The target is a DUF6869 domain-containing protein from Gammaproteobacteria.

Target sequence, possibly one domain of the full protein: MEMEEFNAWVDAYIEVHDSDGANDEHHPCYWAIEKFADMEMDFPDLNWAAMLQIISTTTSDSVIQSLAEGPLEELVELHGVEYIDKIEKEAQSNLNFRLLLRELIETTDKTIWNRILRARSDD

Starting nanobody (VHH), numbered sequentially along the chain: EVQLQASGGGLVQAGGSLRLSCAASRSLDDFIAMGWYRQAPGKQRELVASIITDDYTYYPDSVKGRFAISRDNAENTVYLQMNSLKPEDTAVYYCNTQDIGTKEFWGQGTQVTVSS

Predicted structure:
């Protein structure tokens, strides 16, 4: 994927959720939602990079909530053992990422969930 | 500020190989993507290789199978291995990186000339 395609994906994800297009499979940006799902099993690093780029670009509540309910939830459920160290490290230095983590619902793996709870805390 | 220094260009006969290097002034882990572009006289700059994170590479059809991008995190260096070079590969080659804030950084070009 070239950088222009990656940046187009990031912009389309923001647009589809800011325009209430997430419930319309014919929305011109709907493909950006589908791309996260298509990539989640085999390309978690790409989804991780895209999520970080999105939260660096916008503070929209609708976008942040959608990331937490979709791409981030799936990343943790599918790759939580592999990603928990990255999640903790990012939360130490990225306030927007901590804010995204606070929207995440309790994960299936309770050991990972307890580490997420500590990582997203100001304490 | 990020500094990128590209090197390894030169004159080579058709069918030959070159390896370009792009040394970064800070850790490659700070970037989400890295790439190589080229620009021949009178043409627009075009992408010839990109890598997003450690694993996701892309090549246009014109170089696919002949060029390979790689990274060395210990040396903060991105490489472009160019094999089976053709006269149409003659161009100035540029490396770039993108950090998480969509801020792009560009290196100075290195000339590659492929003689028939």
């Amino acid at each position: 994927m070239e950088m222009e395609e990656f940046n187009a994906w990031v912009d389309a994800y923001i647009e589809v959720h800011d325009s209430d297009g997430a419930n319309d499979e014919h929305h011109p940006c709907y493909w950006a939602i589908e791309k996260f799902a298509d990539m989640e099993m085999d390309f978690p690093d790409l989804n991780w990079a895209a999520m970080l780029q999105i939260i660096s670009t916008t503070t929209s509540d609708s976008v942040i909530q959608s990331l937490a309910e979709g791409p981030l939830e799936e990343l943790v459920e599918l790759h939580g053992v592999e990603y928990i160290d990255k999640i903790e490290k990012e939360a130490q230095s990225n306030l927007n990422f901590r804010l995204l983590l606070r929207e995440l619902i309790e994960t299936t793996d309770k050991t990972i969930w307890n580490r997420i709870l500590r990582a997203r805390s100001d304490d | 500020e990020v500094q990128l220094q590209a090197s390894g260009g030169g004159l080579v006969q058709a069918g030959g190989s070159l390896r370009l290097s792009c040394a970064a002034s800070r850790s490659l882990d700070d970037f989400i993507a890295m790439g190589w572009y080229r620009q021949a006289p009178g043409k627009q700059r075009e992408l010839v290789a990109s890598i997003i994170t450690d694993d996701y590479t892309y090549y246009p059809d014109s170089v696919k199978g002949r060029f390979a991008i790689s990274r060395d995190n210990a040396e903060n260096t991105v490489y472009l291995q160019m094999n089976s070079l053709k006269p149409e590969d003659t161009a100035v080659y540029y490396c770039n990186t993108q950090d998480i804030g969509t801020k792009e950084f560009w290196g100075q070009g290195t000339q590659v000339t492929v003689s028939s």

Every structure and every effect on binding described here is a computer prediction, and none has been measured.

What does G101→R do in the nanobody's CDR3? The starting design has no reliably modelled position on the target, so the glycine has no known contacts.

Result: Predicted binding is essentially unchanged, and the starting design remains the parent sequence, on which the next mutant is built. The long, positively charged side chain does not settle the nanobody into a defined position.

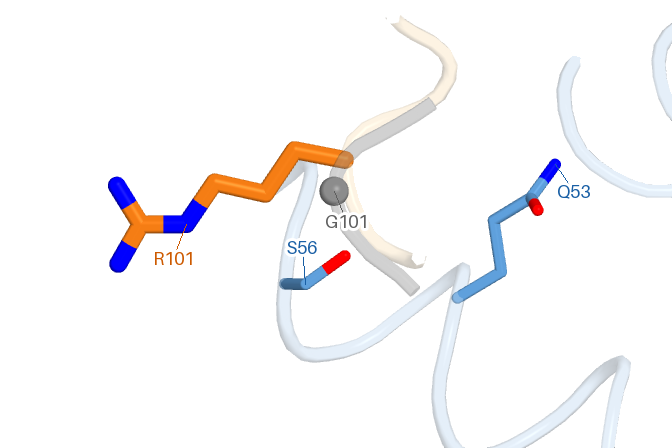
G101→R near target Q53 and S56, with the old side chain in gray, the new one in orange and target residues in blue. Each close-up shows one of several predicted models, with close polar atoms joined by dashes; only those that persist from model to model count as bonds in the text.

How does the nanobody respond to I32→F in CDR1? With the parent's placement uncertain, the isoleucine has no identifiable partner.

Result: The change is expected to reduce affinity and is dropped. The mutant cannot be placed reliably either, so no contacts explain the decline.

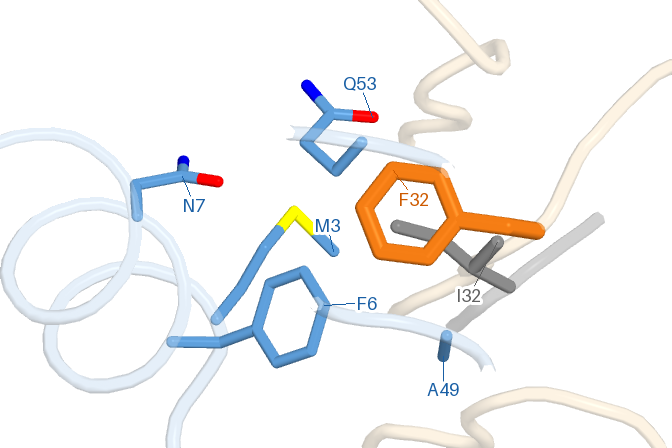
I32→F with target M3, F6, N7, A49 and Q53.

What happens when T53→G removes a side chain from CDR2? This threonine also has no established contacts.

Result: Predicted binding is improved, and T53→G enters the parent sequence. The nanobody now takes a defined position, with its G53 just grazing target A49. Glycine contributes almost no surface of its own, so the likely benefit is room or backbone flexibility that lets neighboring residues reach the target.

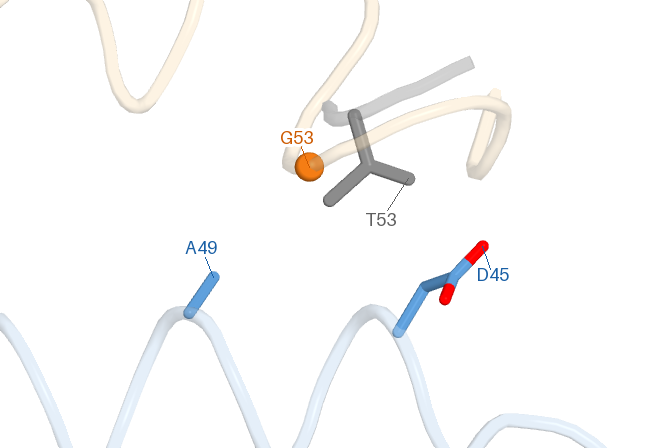
T53→G beside target D45 and A49.

What follows from Y58→R in CDR2? The tyrosine lies against M1 and E2, at the target's N-terminus.

Result: This mutant is expected to reduce affinity greatly and is discarded. The complex can no longer be modelled with confidence. Although arginine could in principle pair with target E2, the broad, flat tyrosine ring probably supports this end of the target in a way that a flexible, charged chain cannot.

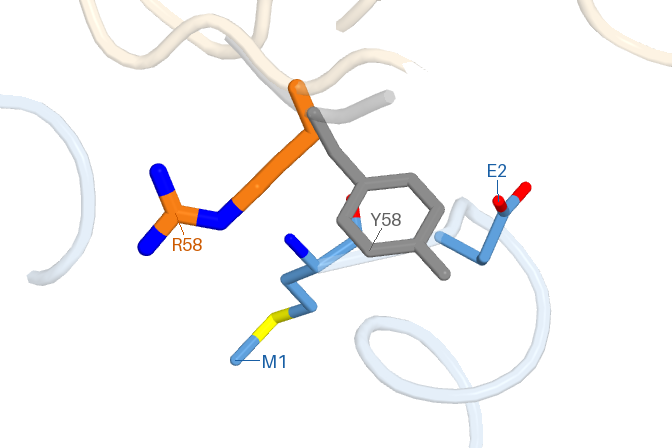
Y58→R with target M1 and E2.

What is the effect of A33→F in CDR1? The alanine's methyl group rests against target M3.

Result: Predicted binding stays about the same, so the parent sequence keeps alanine. The phenylalanine also contacts target M3, and nanobody Q98 and E104 join it there. Meanwhile, nanobody Y58, N96 and T102 lose their packing with target E2, M3 and Q53, respectively. The ring appears to be accommodated by a rearrangement whose gains and losses cancel.

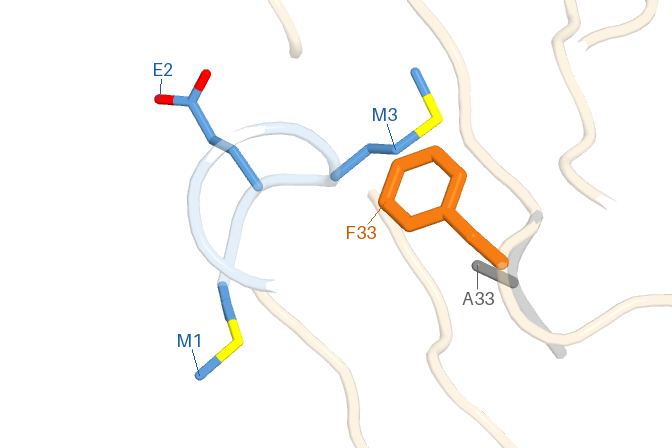
A33→F with target M1, E2 and M3.

How does G35→S, also in CDR1, affect the complex? The glycine makes only glancing contact with target M3.

Result: Predicted binding is reduced, and the change is left out. Serine is likewise only just within reach of target M3, while nanobody Q98 takes over from N96 in packing against that methionine. A hydroxyl may be unwelcome beside this nonpolar side chain, but the small shift in contacts does not clearly explain the loss.

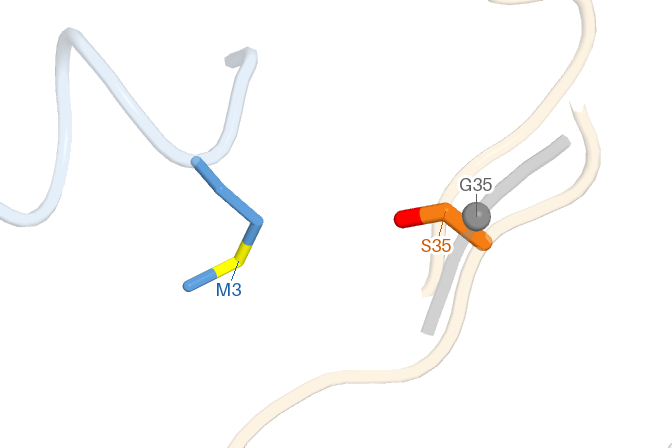
G35→S next to target M3.

What does T102→Q do in CDR3? The threonine sits against Q53 on a target helix.

Result: The change is expected to enhance affinity and joins T53→G in the parent sequence. Glutamine packs against target N7 and forms a hydrogen bond with target D11, while nanobody I100 gains contact with target S56. The longer side chain probably helps by carrying its amide to an acidic partner that threonine does not reach.

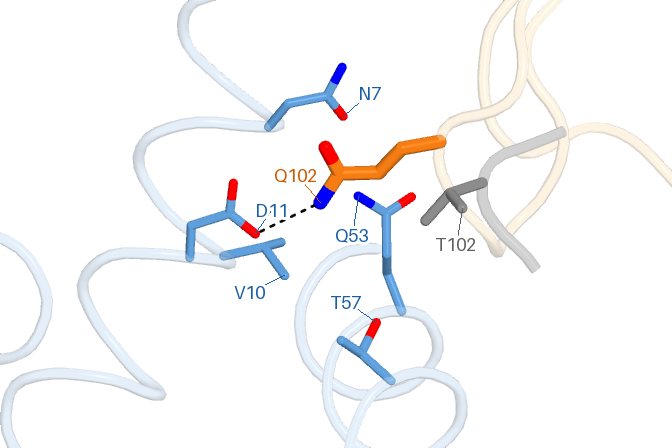
T102→Q among target N7, V10, D11, Q53 and T57.

What comes of Y56→I in CDR2? The tyrosine lies against target M1, F43 and L46 and makes a hydrogen bond to the backbone of target M1.

Result: Predicted binding is sharply reduced, so tyrosine stays. The mutant has no dependable position on the target. Isoleucine is hydrophobic, but it is shorter and has no hydroxyl, which suggests that this site needs the ring's reach, its hydrogen bond, or both.

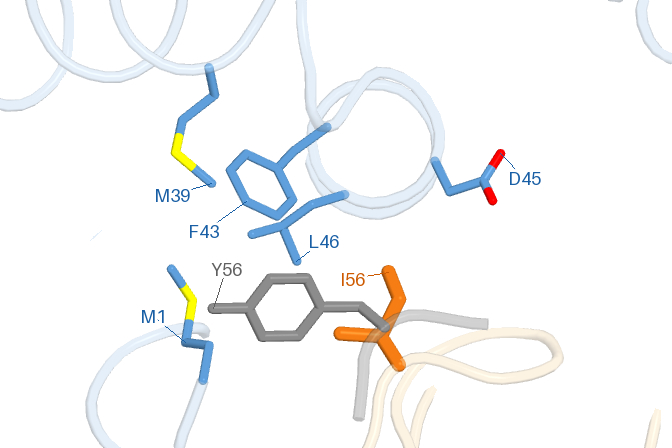
Y56→I with target M1, M39, F43, D45 and L46.

How does the design fare with M34→A in CDR1? The methionine only brushes target M3.

Result: Predicted binding is much the same, and the parent sequence is retained. Alanine keeps the same marginal contact. This position usually points into a nanobody's core, which may be why shortening it matters little at the interface.

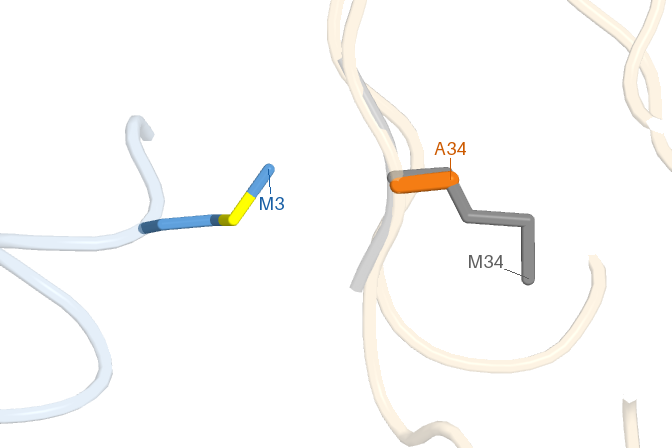
M34→A near target M3.

What happens with Q98→S in CDR3? The glutamine forms a hydrogen bond with target N7.

Result: A large reduction in affinity is expected, and the mutant is set aside. Its placement on the target becomes uncertain. Serine can also form hydrogen bonds, but it is probably too short to span the distance that the glutamine covers.

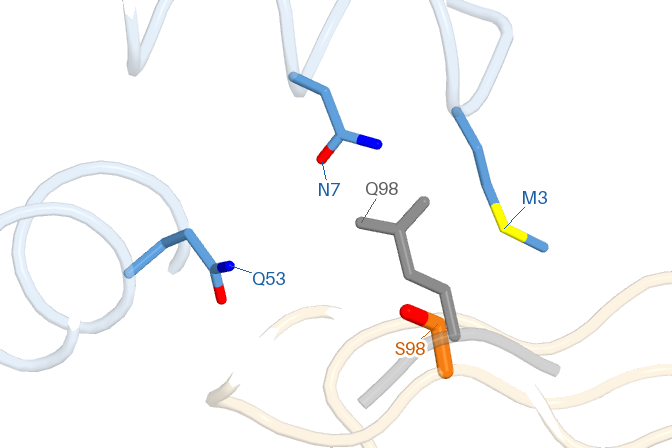
Q98→S with target M3, N7 and Q53.

What do A33→V in CDR1 and S50→T and I52→M in CDR2 do together? Nanobody A33 contacts target M3, S50 grazes target M1 and M3, and I52 nestles against target M1, F6 and L46.

Result: Predicted binding is strongly reduced, and none of these changes is kept. No reliable arrangement of the complex remains. Added branching near target M3 could cause crowding, or methionine could fit the hydrophobic surface less well than isoleucine, but the combined mutant cannot separate these possibilities.

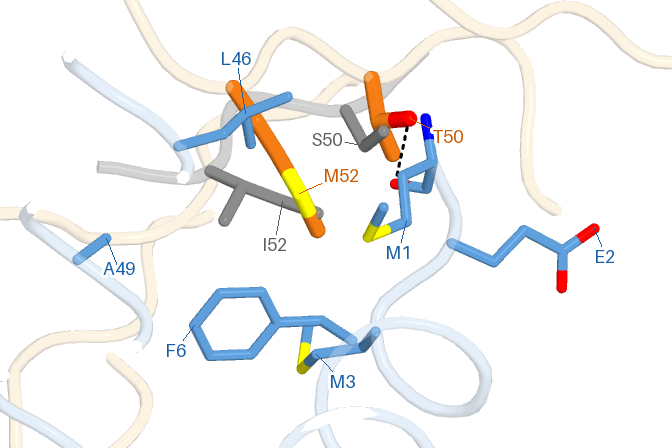
I52→M and S50→T with target M1, E2, M3, F6, L46 and A49.

How does the combination of I32→M, G53→L and N96→W, spread across the CDRs, behave? Nanobody I32 rests on target F6 and A49, while G53 and N96 lightly touch target A49 and M3, respectively.

Result: The combination is expected to reduce affinity, so the parent sequence stands. Methionine keeps the isoleucine's partners, leucine packs against target D45, L46 and A49, and tryptophan lies on target M3. Nanobody Y56 gains packing and a hydrogen bond with target D45, and nanobody I52 gains target M3 but loses target L46. Nanobody L47 leaves target E2, and the salt bridge between nanobody D54 and target K86 breaks. The extra bulk may displace useful interactions, though no single change can be blamed.

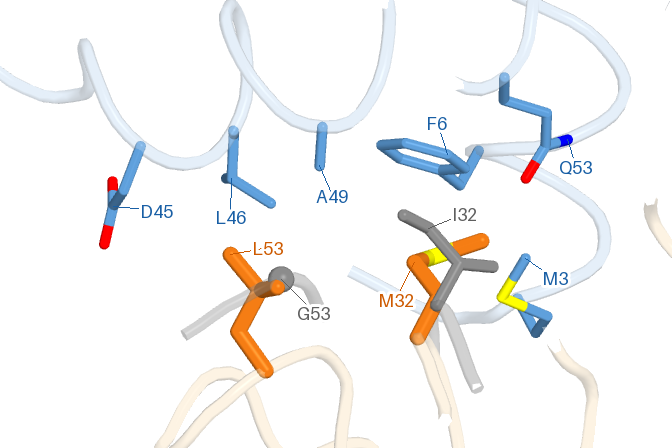
I32→M and G53→L with target M3, F6, D45, L46, A49 and Q53.

What is the consequence of D55→T in CDR2? The aspartate sits close to target D45, which is also negatively charged.

Result: Predicted binding is improved, and D55→T is carried forward. Threonine makes hydrogen bonds to target D45 through both its backbone and its side chain. The gain most likely comes from replacing a repelling charge with a neutral hydroxyl that can donate to the target's carboxylate.

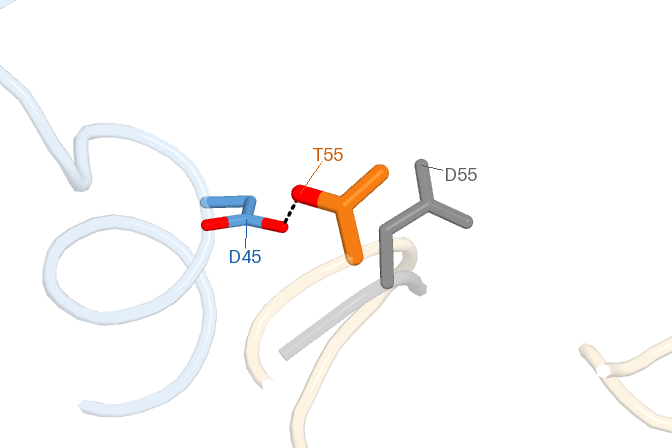
D55→T beside target D45.

What happens when S50→I in CDR2 is combined with I100→A and G101→R in CDR3? Nanobody S50 skims target M1 and E2. Nanobody I100 packs against target L52, Q53 and S56, with a backbone hydrogen bond to S56, and G101 has no consistent partner.

Result: This mutant is expected to enhance affinity and becomes the parent sequence, with all its changes. Nanobody I50 and Q98 now pack against target M3, in place of nanobody A33 and N96. Nanobody A100 only grazes target L52, Q53, S56 and T57, and R101 brushes target S56. The backbone hydrogen bond from nanobody Y56 to target D45 is lost. A better hydrophobic fit around target M3 is a plausible reason for the gain, but the changes share the credit. G101→R alone made no difference earlier, though that was in a design without a defined position.

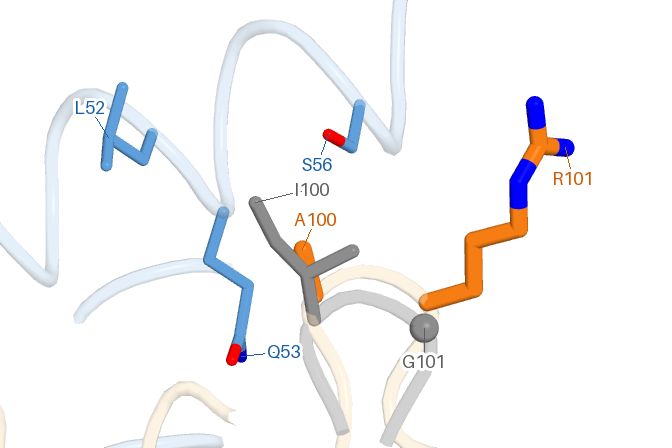
I100→A and G101→R with target L52, Q53 and S56.

What does Y56→N do in CDR2? The tyrosine still covers target M1, F43 and L46 and bonds to the backbone of target M1.

Result: Predicted binding is greatly reduced, and the change is rejected. Asparagine keeps only the contact with target L46. Since both a smaller polar residue and the hydrophobic isoleucine fall short here, the site probably favors tyrosine's combination of a large ring and a hydrogen-bonding tip.

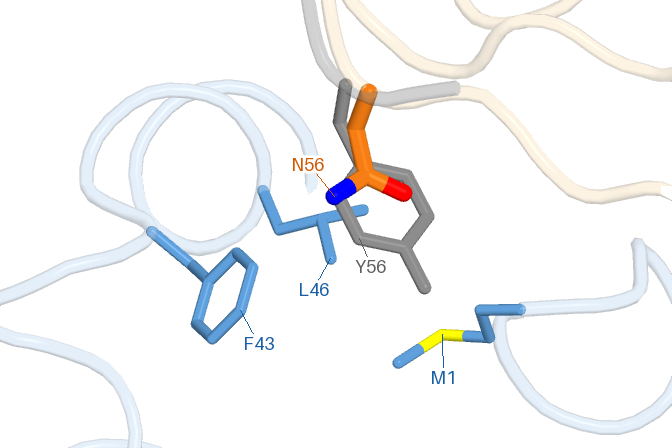
Y56→N with target M1, F43 and L46.

How does A33→F behave in the current parent sequence? The alanine is now only in slight contact with target M3, against which nanobody I50 packs.

Result: The change is expected to reduce affinity substantially, and alanine is kept. Phenylalanine contacts target M3 and F6, but nanobody I50 loses its hold on target M3. The same change was neutral when position 50 was serine, so the ring and the isoleucine may compete for space, although the two parents also differ elsewhere.

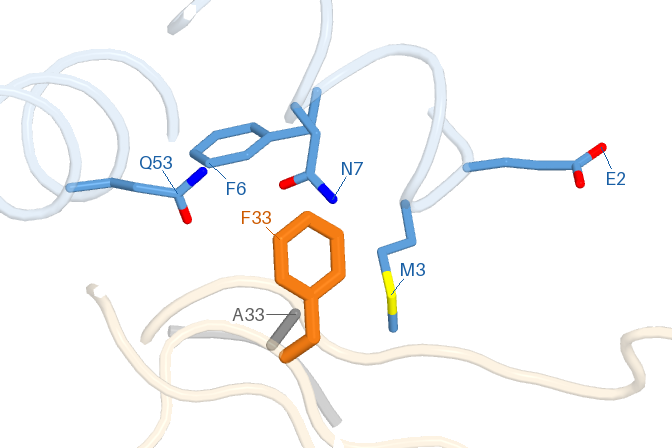
A33→F with target E2, M3, F6, N7 and Q53.

What is the joint effect of M34→V, Y56→N and Q98→K? Nanobody M34 has no lasting target contact, and Y56 lies on target M1, F43 and L46 while bonding to the M1 backbone. Nanobody Q98 packs against target M3 and forms hydrogen bonds with target N7 and Q53.

Result: Predicted binding is reduced, and the parent sequence is left as it is. Valine stays clear of the target. Asparagine bonds to the target M1 backbone and, through its own backbone, to target D45, but packs only against target L46. Lysine retains target M3 without the glutamine's hydrogen bonds.

Elsewhere, nanobody I52 gains target M3, and nanobody D54 and Y58 gain hydrogen bonds to target D45 and E2, respectively. Nanobody L47 loses target E2, and Q102 loses target N7 and D11. The new bonds may explain why the decline is milder than with Y56→N alone, but they apparently cannot make up for the missing ring and CDR3 contacts.

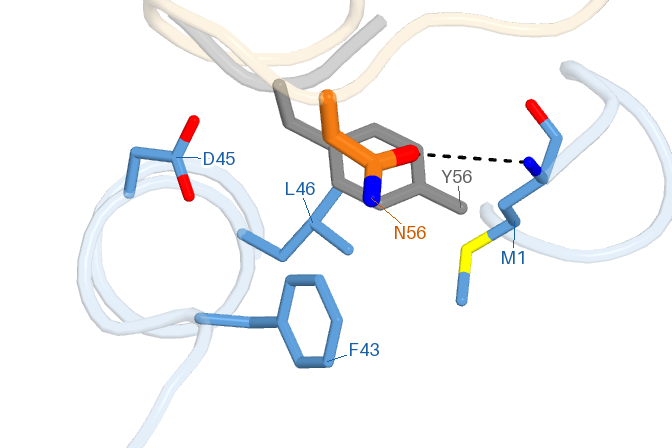
Y56→N, within the combined mutant, with target M1, F43, D45 and L46.

What follows from D54→N in CDR2? The aspartate forms a salt bridge with target K86.

Result: Predicted binding is practically unchanged, and the parent sequence keeps aspartate. The neutral asparagine only brushes target D45 and K86. The salt bridge therefore seems to contribute little overall, perhaps because it is exposed to water or offset by the nearby negative charge of target D45.

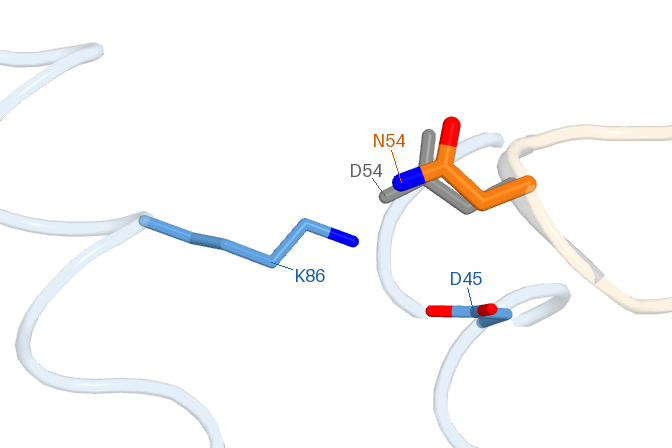
D54→N with target D45 and K86.

What does I32→Y do in CDR1? The isoleucine sits against target F6 and A49.

Result: Affinity is expected to be much reduced, and the change is not adopted. The nanobody no longer has a reliable position on the target. Phenylalanine here was also unfavorable, whereas methionine preserved the contacts in a combined mutant, so the space probably suits an aliphatic chain better than a rigid ring.

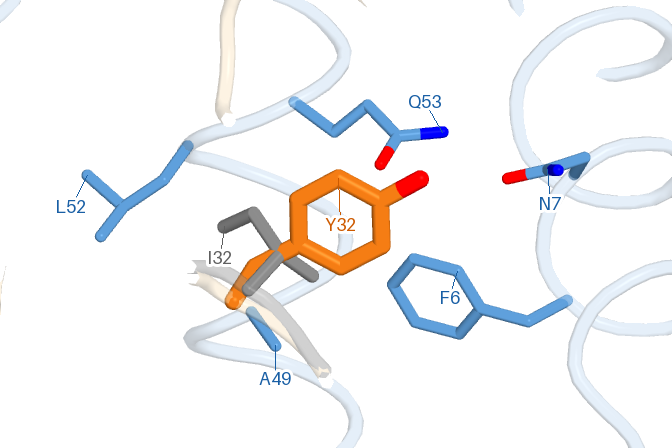
I32→Y, superimposed on the parent's position, with target F6, N7, A49, L52 and Q53.

The best design overall carries S50→I, T53→G, D55→T, I100→A, G101→R and T102→Q. Its predicted binding is greatly improved over the start, and its interface is modelled with confidence.

Final sequence: EVQLQASGGGLVQAGGSLRLSCAASRSLDDFIAMGWYRQAPGKQRELVAIIIGDTYTYYPDSVKGRFAISRDNAENTVYLQMNSLKPEDTAVYYCNTQDARQKEFWGQGTQVTVSS

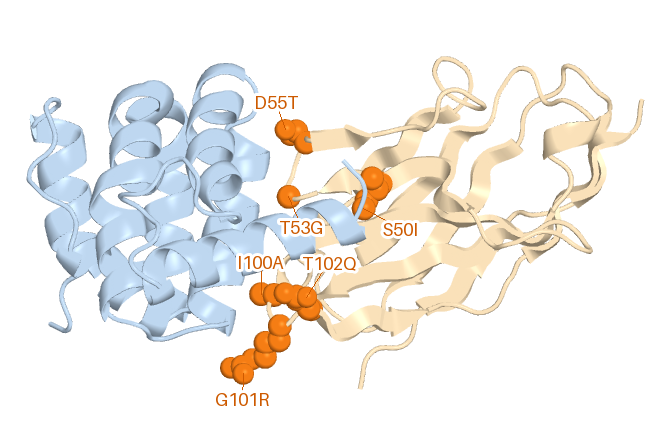
The whole final complex, with the target in pale blue, the nanobody in pale orange and side chains that differ from the start as orange spheres.

What does this target want from a binder? The predictions favor close coverage of the hydrophobic surface formed by target M1, M3, F6, F43, L46 and A49. Nanobody Y56 and Y58 do best as tyrosines, the first on target M1, F43 and L46 and the second on target M1 and E2. Isoleucines fill in alongside them: nanobody I32 on target F6 and A49, I52 on target F6 and L46, and I50 on target M3, though the last two were never varied alone. Framework L47 adds contact with target E2.

Around this surface, the predictions favor neutral hydrogen-bonding side chains of suitable length. Nanobody Q98 reaches target N7 and Q53, Q102 reaches target D11, and T55 pairs with target D45. Salt bridges join nanobody D29 to target K89 and nanobody D54 to target K86, but the first is untested and the second appears dispensable.

The predictions also favor glycine at nanobody positions 35 and 53. They argue against aromatic rings at nanobody position 32, a ring at 33 alongside I50, replacing either tyrosine, shortening Q98, and placing a negative charge at 55 beside target D45.